This tutorial followed a minibinder designed against muconolactone Delta-isomerase from Streptomyces.

Target sequence: MQFLVIGKYTEPGTLLPEDRMPTLINDRVLPALETLAQWEEKGETVKAGGIFAGQRVGAFFLEAESGEEVGQLLSSLPFWHDVTWEVTPMQSFRSTIERELHVLEQAQAGAS

Starting binder sequence: SEELRERLRDLLAELEAAEEEAEENGGSSSSYRRLASAKIASVEAALKRGSEYAMREAIEFAERFFAQ

Predicted starting complex, target first:
Amino acid sequence: MQFLVIGKYTEPGTLLPEDRMPTLINDRVLPALETLAQWEEKGETVKAGGIFAGQRVGAFFLEAESGEEVGQLLSSLPFWHDVTWEVTPMQSFRSTIERELHVLEQAQAGAS
Amino acid sequence: SEELRERLRDLLAELEAAEEEAEENGGSSSSYRRLASAKIASVEAALKRGSEYAMREAIEFAERFFAQ
């Protein structure tokens, strides 16, 4: 099952001392982005994704079987608490075609 | 440091074994195999980064896989 994930990075630096910024980048941001990059490169967990050009907003297609699995995957990212997450489950185009064909069959049978 | 790296390498080996076993048993479409695969990537990223915080977080994340 595929989910569209959109994450907006909330800048902790506006709420934290400036001398903590290099540590936050090294401890949270870079490990999280490296993890997402590896997930995409492997092609099982992240099918495609990236960062909106010129923004601190990322979007990617996450493969999971449930909302529970989505939570386990996203909460494993070191910047989990720093990101505002929006998660929307998606249906494939092929499954949508199958649904519409079934609707068509029912309408045709009822017309007889 | 080196203790954290050693623990992560041990967890990596355990995760790789778990992923392989799940694939051989035909349950490879399950959340279990997919989570193992994703946690492998997370452990590798933490080892590459090498910060103590990142490694501790990766250890906790990987250990939860086995604590089911």
């Amino acid at each position: 099952m595929q989910f569209l994930v959109i994450g907006k990075y909330t800048e902790p630096g506006t709420l934290l001392p400036e001398d903590r910024m290099p540590t936050l980048i090294n401890d949270r941001v870079l490990p999280a982005l490296e993890t997402l990059a590896q997930w995409e490169e492997k092609g099982e967990t992240v099918k495609a994704g990236g960062i909106f050009a010129g923004q601190r907003v990322g979007a990617f297609f996450l493969e999971a079987e449930s909302g529970e699995e989505v939570g386990q995957l996203l909460s494993s990212l070191p910047f989990w608490h720093d990101v505002t997450w929006e998660v929307t489950p998606m249906q494939s185009f092929r499954s949508t075609i199958e649904r519409e064909l079934h609707v068509l069959e029912q309408a045709q049978a009822g017309a007889s | 440091s080196e203790e954290l790296r050693e623990r992560l390498r041990d967890l990596l080996a355990e995760l790789e074994a778990a992923e392989e076993e799940a694939e051989e048993n035909g349950g490879s479409s399950s959340s279990y195999r997919r989570l193992a695969s994703a946690k492998i990537a997370s452990v590798e990223a933490a080892l590459k980064r090498g910060s103590e915080y990142a490694m501790r977080e990766a250890i906790e994340f990987a250990e939860r896989f086995f604590a089911q």

Every statement about binding here was read off predicted structures; nothing was measured in a lab.

## Variant 1: Ser51Ala + Tyr53Gln + Ala54Gly

So here's the deal with the Ser51Ala + Tyr53Gln + Ala54Gly variant: it was predicted to bind the target much worse than the parent sequence, meaning the best design so far. In the parent, the binder's loop residue Ser51 hydrogen-bonded to the target's Asp27, while Tyr53 and Ala54, on helix 3, packed against Asp27 and Arg28 and against Pro31. The variant could not be placed reliably on the target, so its new contacts were unreadable. Three mutations came together, so none could be singled out. The parent stayed unchanged.

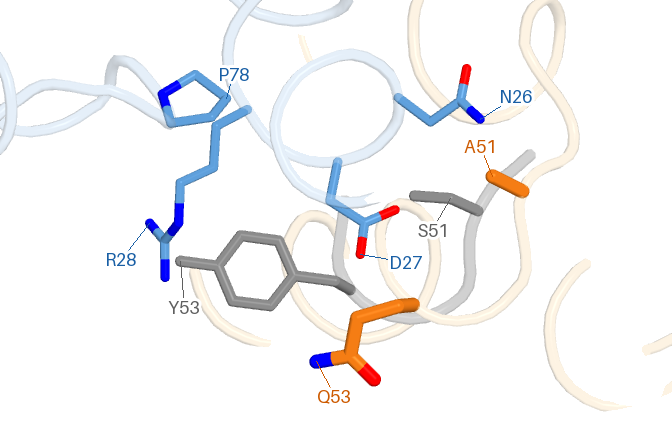
Close-up of Ser51Ala and Tyr53Gln near target residues Asn26, Asp27, Arg28 and Pro78, with the old side chains in gray, the new ones in orange and the target's residues in blue. Here and below, any dashes link polar atoms that lie close in one sampled model; the discussion ignores those that don't recur across predictions.

## Variant 2: Ser30Gly

Let's talk about Ser30Gly. The mutation was not expected to change binding to the target noticeably. Ser30 sat at the start of the binder's helix 2 and made only glancing contact with the target's Glu65. Gly30, with no side chain beyond a hydrogen, made the same slight contact. The likely reason is that the original serine contributed little there. The parent sequence was kept.

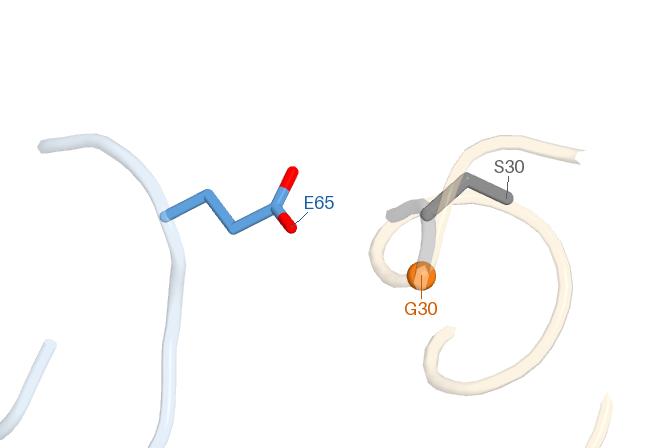
Close-up of Ser30Gly beside the target's Glu65.

## Variant 3: Tyr53Asn

With Tyr53Asn applied, binding to the target was presumably reduced. In the parent, Tyr53 lay across the target's Asp27 and Arg28. With asparagine in its place, the prediction gave no dependable position for the binder, so the replacement contacts remained unknown. Asparagine is smaller and lacks an aromatic ring, which may have left this patch poorly covered. The parent sequence carried on with its tyrosine.

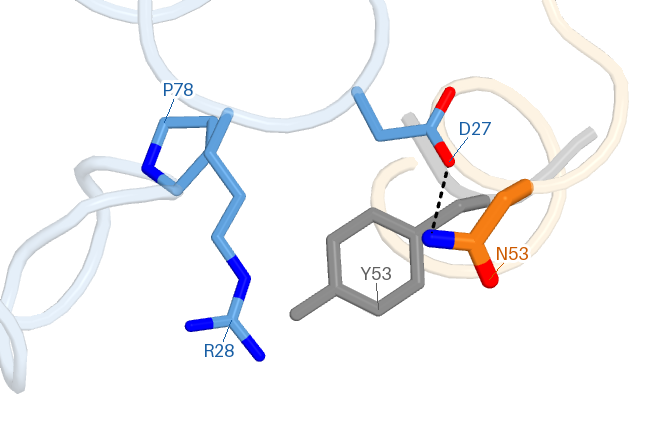
Close-up of Tyr53Asn near target residues Asp27, Arg28 and Pro78.

## Variant 4: Ala38Phe

So here's the deal with the Ala38Phe variant: it was predicted to bind the target worse. Ala38, on helix 2 of the binder, packed against the target's Trp39 and Thr45, and its backbone hydrogen-bonded to Trp39. The phenylalanine variant had no trustworthy bound arrangement. Phenylalanine is far bulkier than alanine, so a plausible inference is that the close packing here had no room for it. Ala38 stayed in the parent sequence.

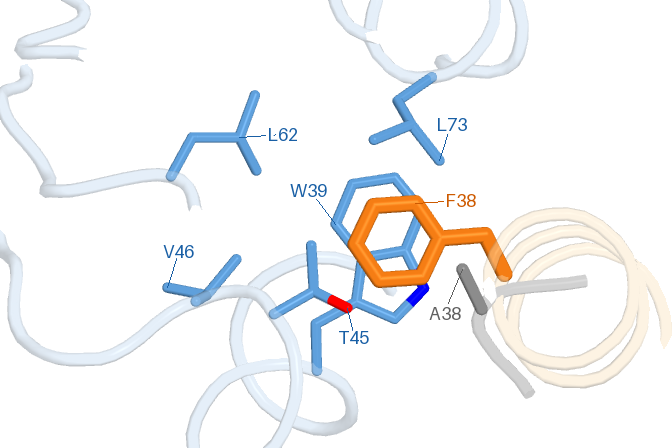
Close-up of Ala38Phe near target residues Trp39, Thr45, Val46, Leu62 and Leu73.

## Variant 5: Ser30Asp

Let's talk about Ser30Asp. This mutation, too, was predicted to leave binding to the target about the same. Ser30 only grazed the target's Glu65, and so did Asp30. Two acidic side chains near each other would normally repel, but the contact was probably too slight for that to matter much. Together with Ser30Gly, this suggested a tolerant position at the edge of the interface. The parent sequence was not replaced.

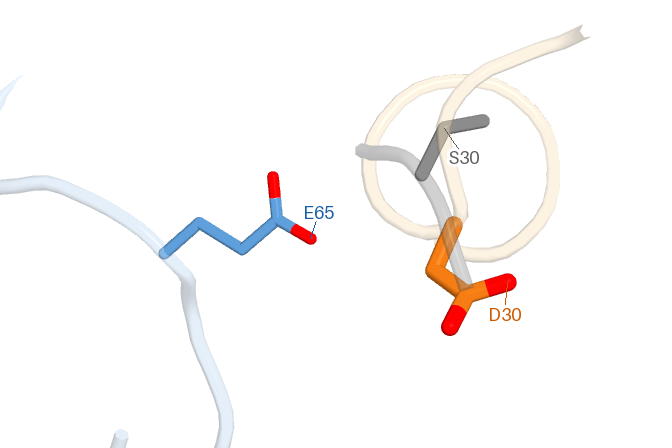
Close-up of Ser30Asp beside the target's Glu65.

## Variant 6: Arg34Tyr

With Arg34Tyr applied, binding to the target was presumably reduced, and by a large margin. Arg34, on helix 2 of the binder, packed on the target's Glu63 and formed salt bridges with Glu65 and Glu69. No reliable pose was found for the tyrosine variant. Tyrosine carries no positive charge, so it could not replace those salt bridges in an acidic patch, which probably explains much of the loss. The parent sequence kept Arg34.

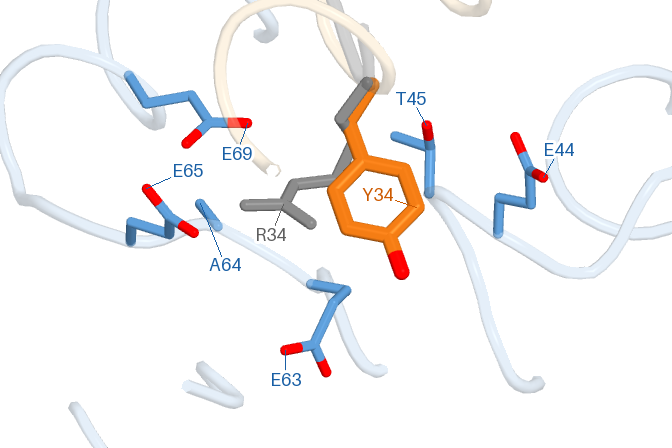
Close-up of Arg34Tyr, with the variant laid onto the earlier design's pose, near target residues Glu44, Thr45, Glu63, Ala64, Glu65 and Glu69.

## Variant 7: Ser51Asn

So here's the deal with the Ser51Asn variant: it was predicted to bind the target worse. Ser51, in the loop before helix 3 of the binder, packed on the target's Asp27 and hydrogen-bonded to it. Asparagine is also polar and able to hydrogen-bond, yet the variant's placement was too uncertain to read. Its larger size may have been the problem, since polarity alone was evidently not enough. Ser51 remained in the parent sequence.

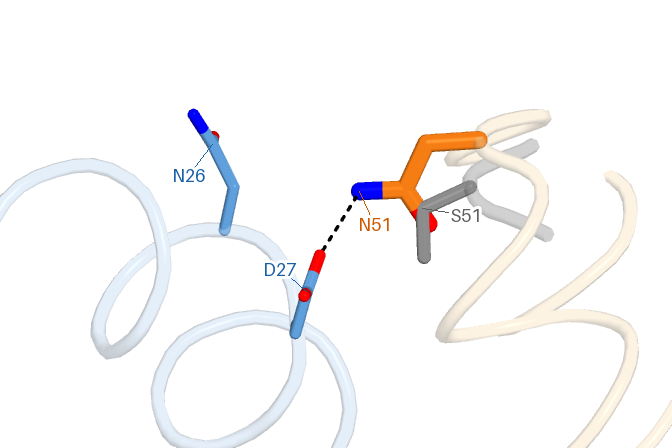
Close-up of Ser51Asn near target residues Asn26 and Asp27.

## Variant 8: Phe61Asn

Let's talk about Phe61Asn. The mutation was predicted to help binding to the target. Phe61, on helix 3 of the binder, packed against the target's Ser76, and Asn61 packed against the same residue. Elsewhere, the binder's Glu19 no longer sat close to the target's Glu44, a pairing of like charges. A polar side chain may simply have suited polar Ser76 better than a large aromatic one. Phe61Asn was carried forward into the new parent sequence.

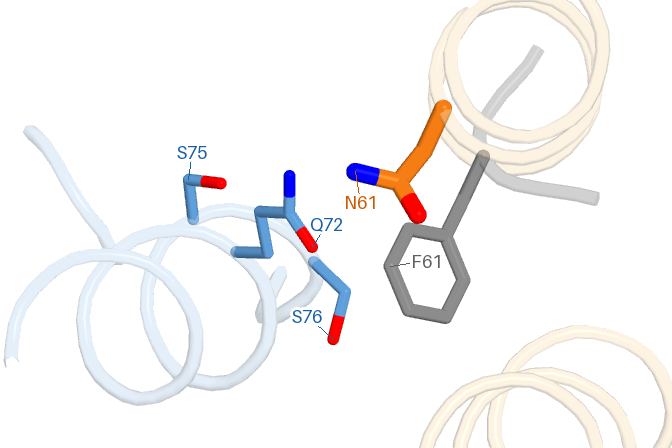
Close-up of Phe61Asn near target residues Gln72, Ser75 and Ser76.

## Variant 9: Tyr53Leu

With Tyr53Leu applied, binding to the target was presumably reduced. The parent's Tyr53 still packed on the target's Asp27 and Arg28, but the leucine variant yielded no bound position worth interpreting. Leucine is hydrophobic but not aromatic, so greasiness by itself was probably not what this position needed. The parent sequence, now with Asn61, was retained.

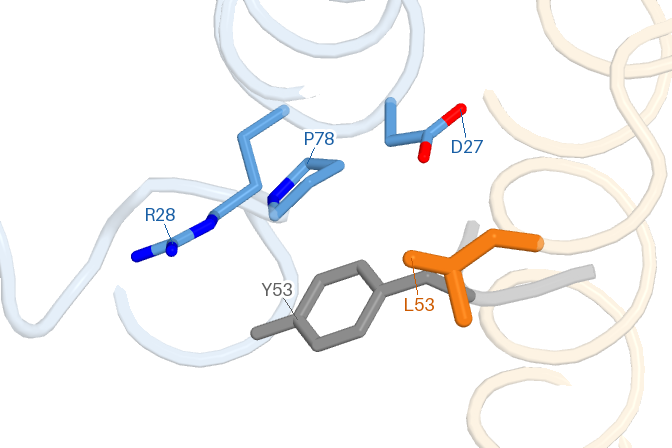
Close-up of Tyr53Leu near target residues Asp27, Arg28 and Pro78.

## Variant 10: Tyr53Phe

So here's the deal with the Tyr53Phe variant: it was predicted to bind the target about the same. Phe53 packed on the target's Asp27 and Arg28, just as Tyr53 had. The two side chains differ only by a hydroxyl group, so the aromatic ring probably did most of the work here. With no clear gain, the parent sequence kept its tyrosine.

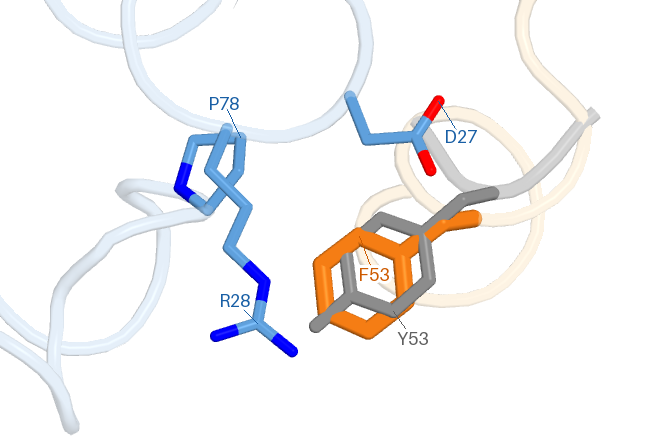
Close-up of Tyr53Phe near target residues Asp27, Arg28 and Pro78.

## Variant 11: Asn25Thr + Ser42Asn + Arg49Tyr

Let's talk about Asn25Thr + Ser42Asn + Arg49Tyr. The combination was predicted to help binding to the target. Residue 25, on helix 1, had no lasting target contact before or after. On helix 2, both Ser42 and Asn42 hydrogen-bonded to the backbone of the target's Ser76. Arg49 had packed on Asn26, Leu30 and Pro31 and bridged to Glu34; Tyr49 packed on Leu30, Pro31 and Glu34, while the binder's Lys48 gained a salt bridge with Glu34. Tyrosine's ring may have suited Leu30 and Pro31, but the mutations were not separated. All three entered the new parent sequence.

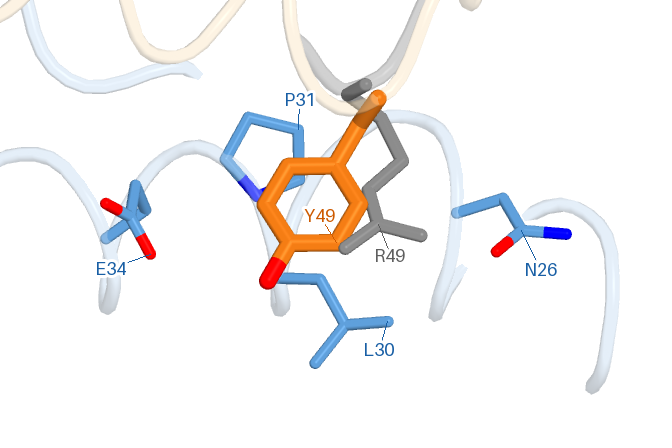
Close-up of Arg49Tyr near target residues Asn26, Leu30, Pro31 and Glu34.

## Variant 12: Ser37Asp

With Ser37Asp applied, binding to the target was presumably reduced. Ser37, on helix 2 of the binder, had lightly touched the target's Lys42 and Glu44. Asp37 put a negative charge close to Glu44, and the binder's Glu19 lost its salt bridge with Lys42. Ser30 gained a hydrogen bond to Glu65, which evidently did not compensate. Repulsion between the like charges was the probable cause. The parent sequence kept Ser37.

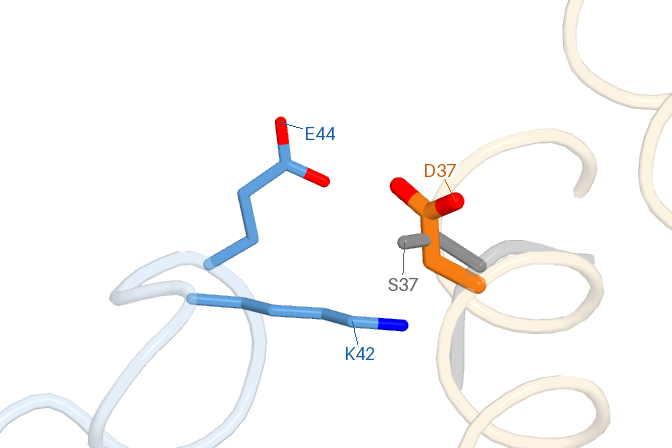
Close-up of Ser37Asp near target residues Lys42 and Glu44.

## Variant 13: Tyr53Leu, in the updated parent

So here's the deal with the Tyr53Leu variant, now built on the newer parent: it was predicted to bind the target much worse. Tyr53 had packed on the target's Asp27 and Arg28, whereas Leu53 merely brushed Asp27. Nearby, the binder's Ala54 shifted its packing from Pro31 to Asp27, and Ala45 lost contact with Thr35. Losing the aromatic ring probably weakened this whole corner. The parent sequence did not change.

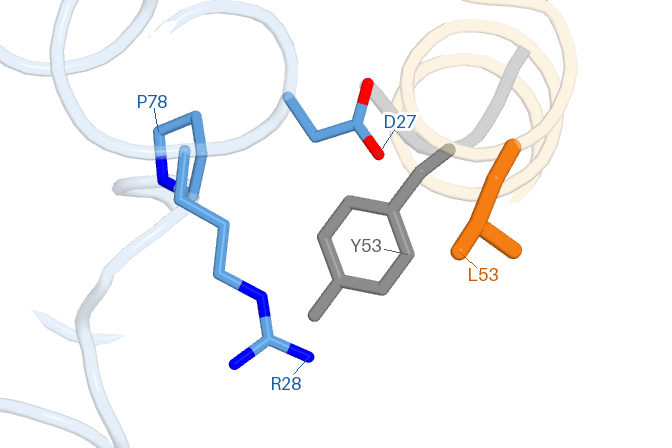
Close-up of Tyr53Leu in the updated parent, near target residues Asp27, Arg28 and Pro78.

## Variant 14: Glu19Gln + Arg33Glu + Ala45Gly

Let's talk about Glu19Gln + Arg33Glu + Ala45Gly. Together, these mutations were predicted to hurt binding to the target badly. In the parent, the binder's Glu19 bridged to the target's Lys42, Arg33 bridged to Glu44, and Ala45 packed on Pro31, Glu34 and Thr35. The variant's pose was too unsure to show what replaced them. Two salt-bridging charges were removed or reversed, a likely handicap, though the individual shares were unknown. The parent sequence stood.

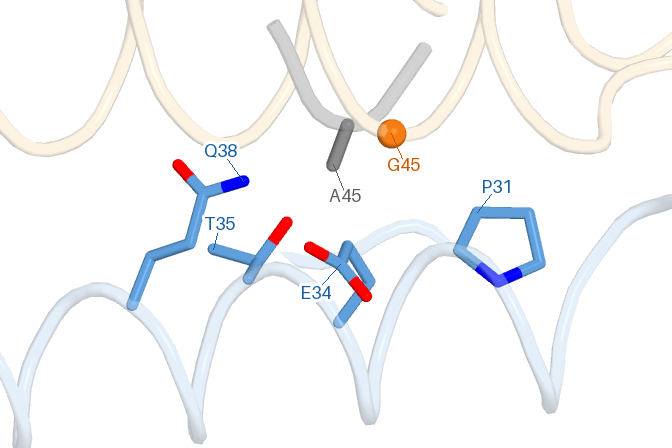
Close-up of Ala45Gly near target residues Pro31, Glu34, Thr35 and Gln38.

## Variant 15: Ser31Leu + Tyr53Trp + Asn61Ser

With Ser31Leu + Tyr53Trp + Asn61Ser applied, binding to the target was presumably reduced, again by a large margin. The contacts did not explain why. Leu31 packed on the target's Glu69, where Ser31 had barely reached Glu65 and Glu69. Trp53 kept the packing on Asp27 and Arg28 and added a hydrogen bond to the backbone of Pro78. Only Ser61 looked weaker, skimming Ser76 where Asn61 had packed. No single mutation could be blamed, and the parent sequence stayed.

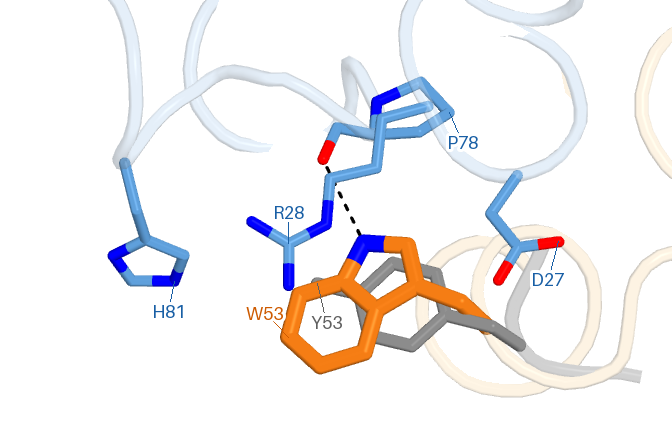
Close-up of Tyr53Trp near target residues Asp27, Arg28, Pro78 and His81.

## Variant 16: Glu57Leu

So here's the deal with the Glu57Leu variant: it was predicted to bind the target much better. Glu57, on helix 3 of the binder, had made no lasting contact, but Leu57 packed on the target's Pro78. Elsewhere, Arg34 gained packing on Glu44, Leu35 on Glu69, and Asn42 a hydrogen bond to Ser76's side chain. In exchange, Ser51 lost a hydrogen bond to Asp27, and Tyr53 its packing there. A hydrophobic side chain beside Pro78 was the likely benefit. Glu57Leu joined the parent sequence.

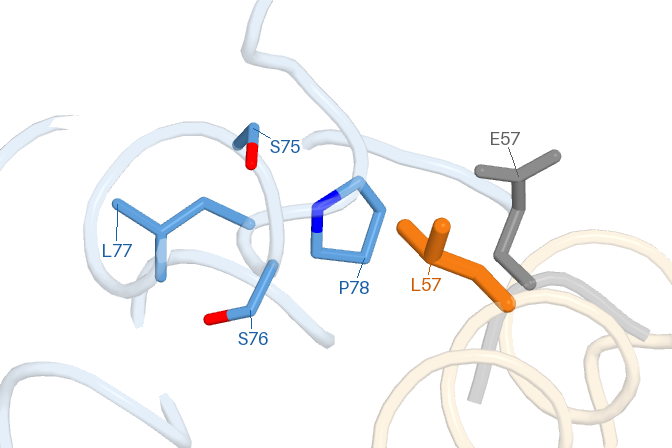
Close-up of Glu57Leu near target residues Ser75, Ser76, Leu77 and Pro78.

This last variant was the best design overall, predicted to bind far better than the starting one. It carried Asn25Thr, Ser42Asn, Arg49Tyr, Glu57Leu and Phe61Asn.

Final binder sequence: SEELRERLRDLLAELEAAEEEAEETGGSSSSYRRLASAKIANVEAALKYGSEYAMRLAIENAERFFAQ

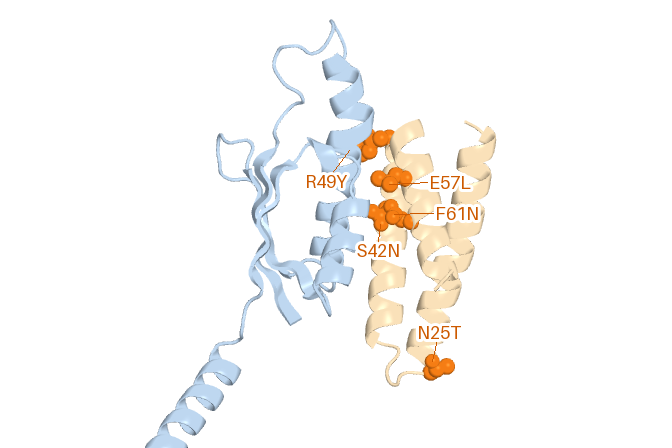
The whole final complex, with the target in pale blue, the binder in pale orange and the side chains that differ from the start as orange spheres.

## What this target wants from a binder

The predictions favored positive charge on helix 2 facing the target's acidic patch. Arg34 met Glu63 and Glu69 there, and losing it was costly; Arg33 paired with Glu44, though it was changed only in a group. They disfavored an acid at position 37, near Glu44, while position 30, at the edge, tolerated one.

Position 53 favored an aromatic side chain: tyrosine and phenylalanine were equivalent, leucine and asparagine were worse, and tryptophan was tried only alongside other mutations. Position 57 favored a hydrophobic leucine against Pro78. Position 38 favored small alanine beside Trp39 over bulky phenylalanine, and position 51 favored compact serine over asparagine near Asp27.

At position 61, asparagine was favored over phenylalanine beside Ser76, while serine remained unresolved. Tyr49 against Leu30 and Pro31, and Asn42 at Ser76, belonged to a favorable set, but their separate value was never isolated.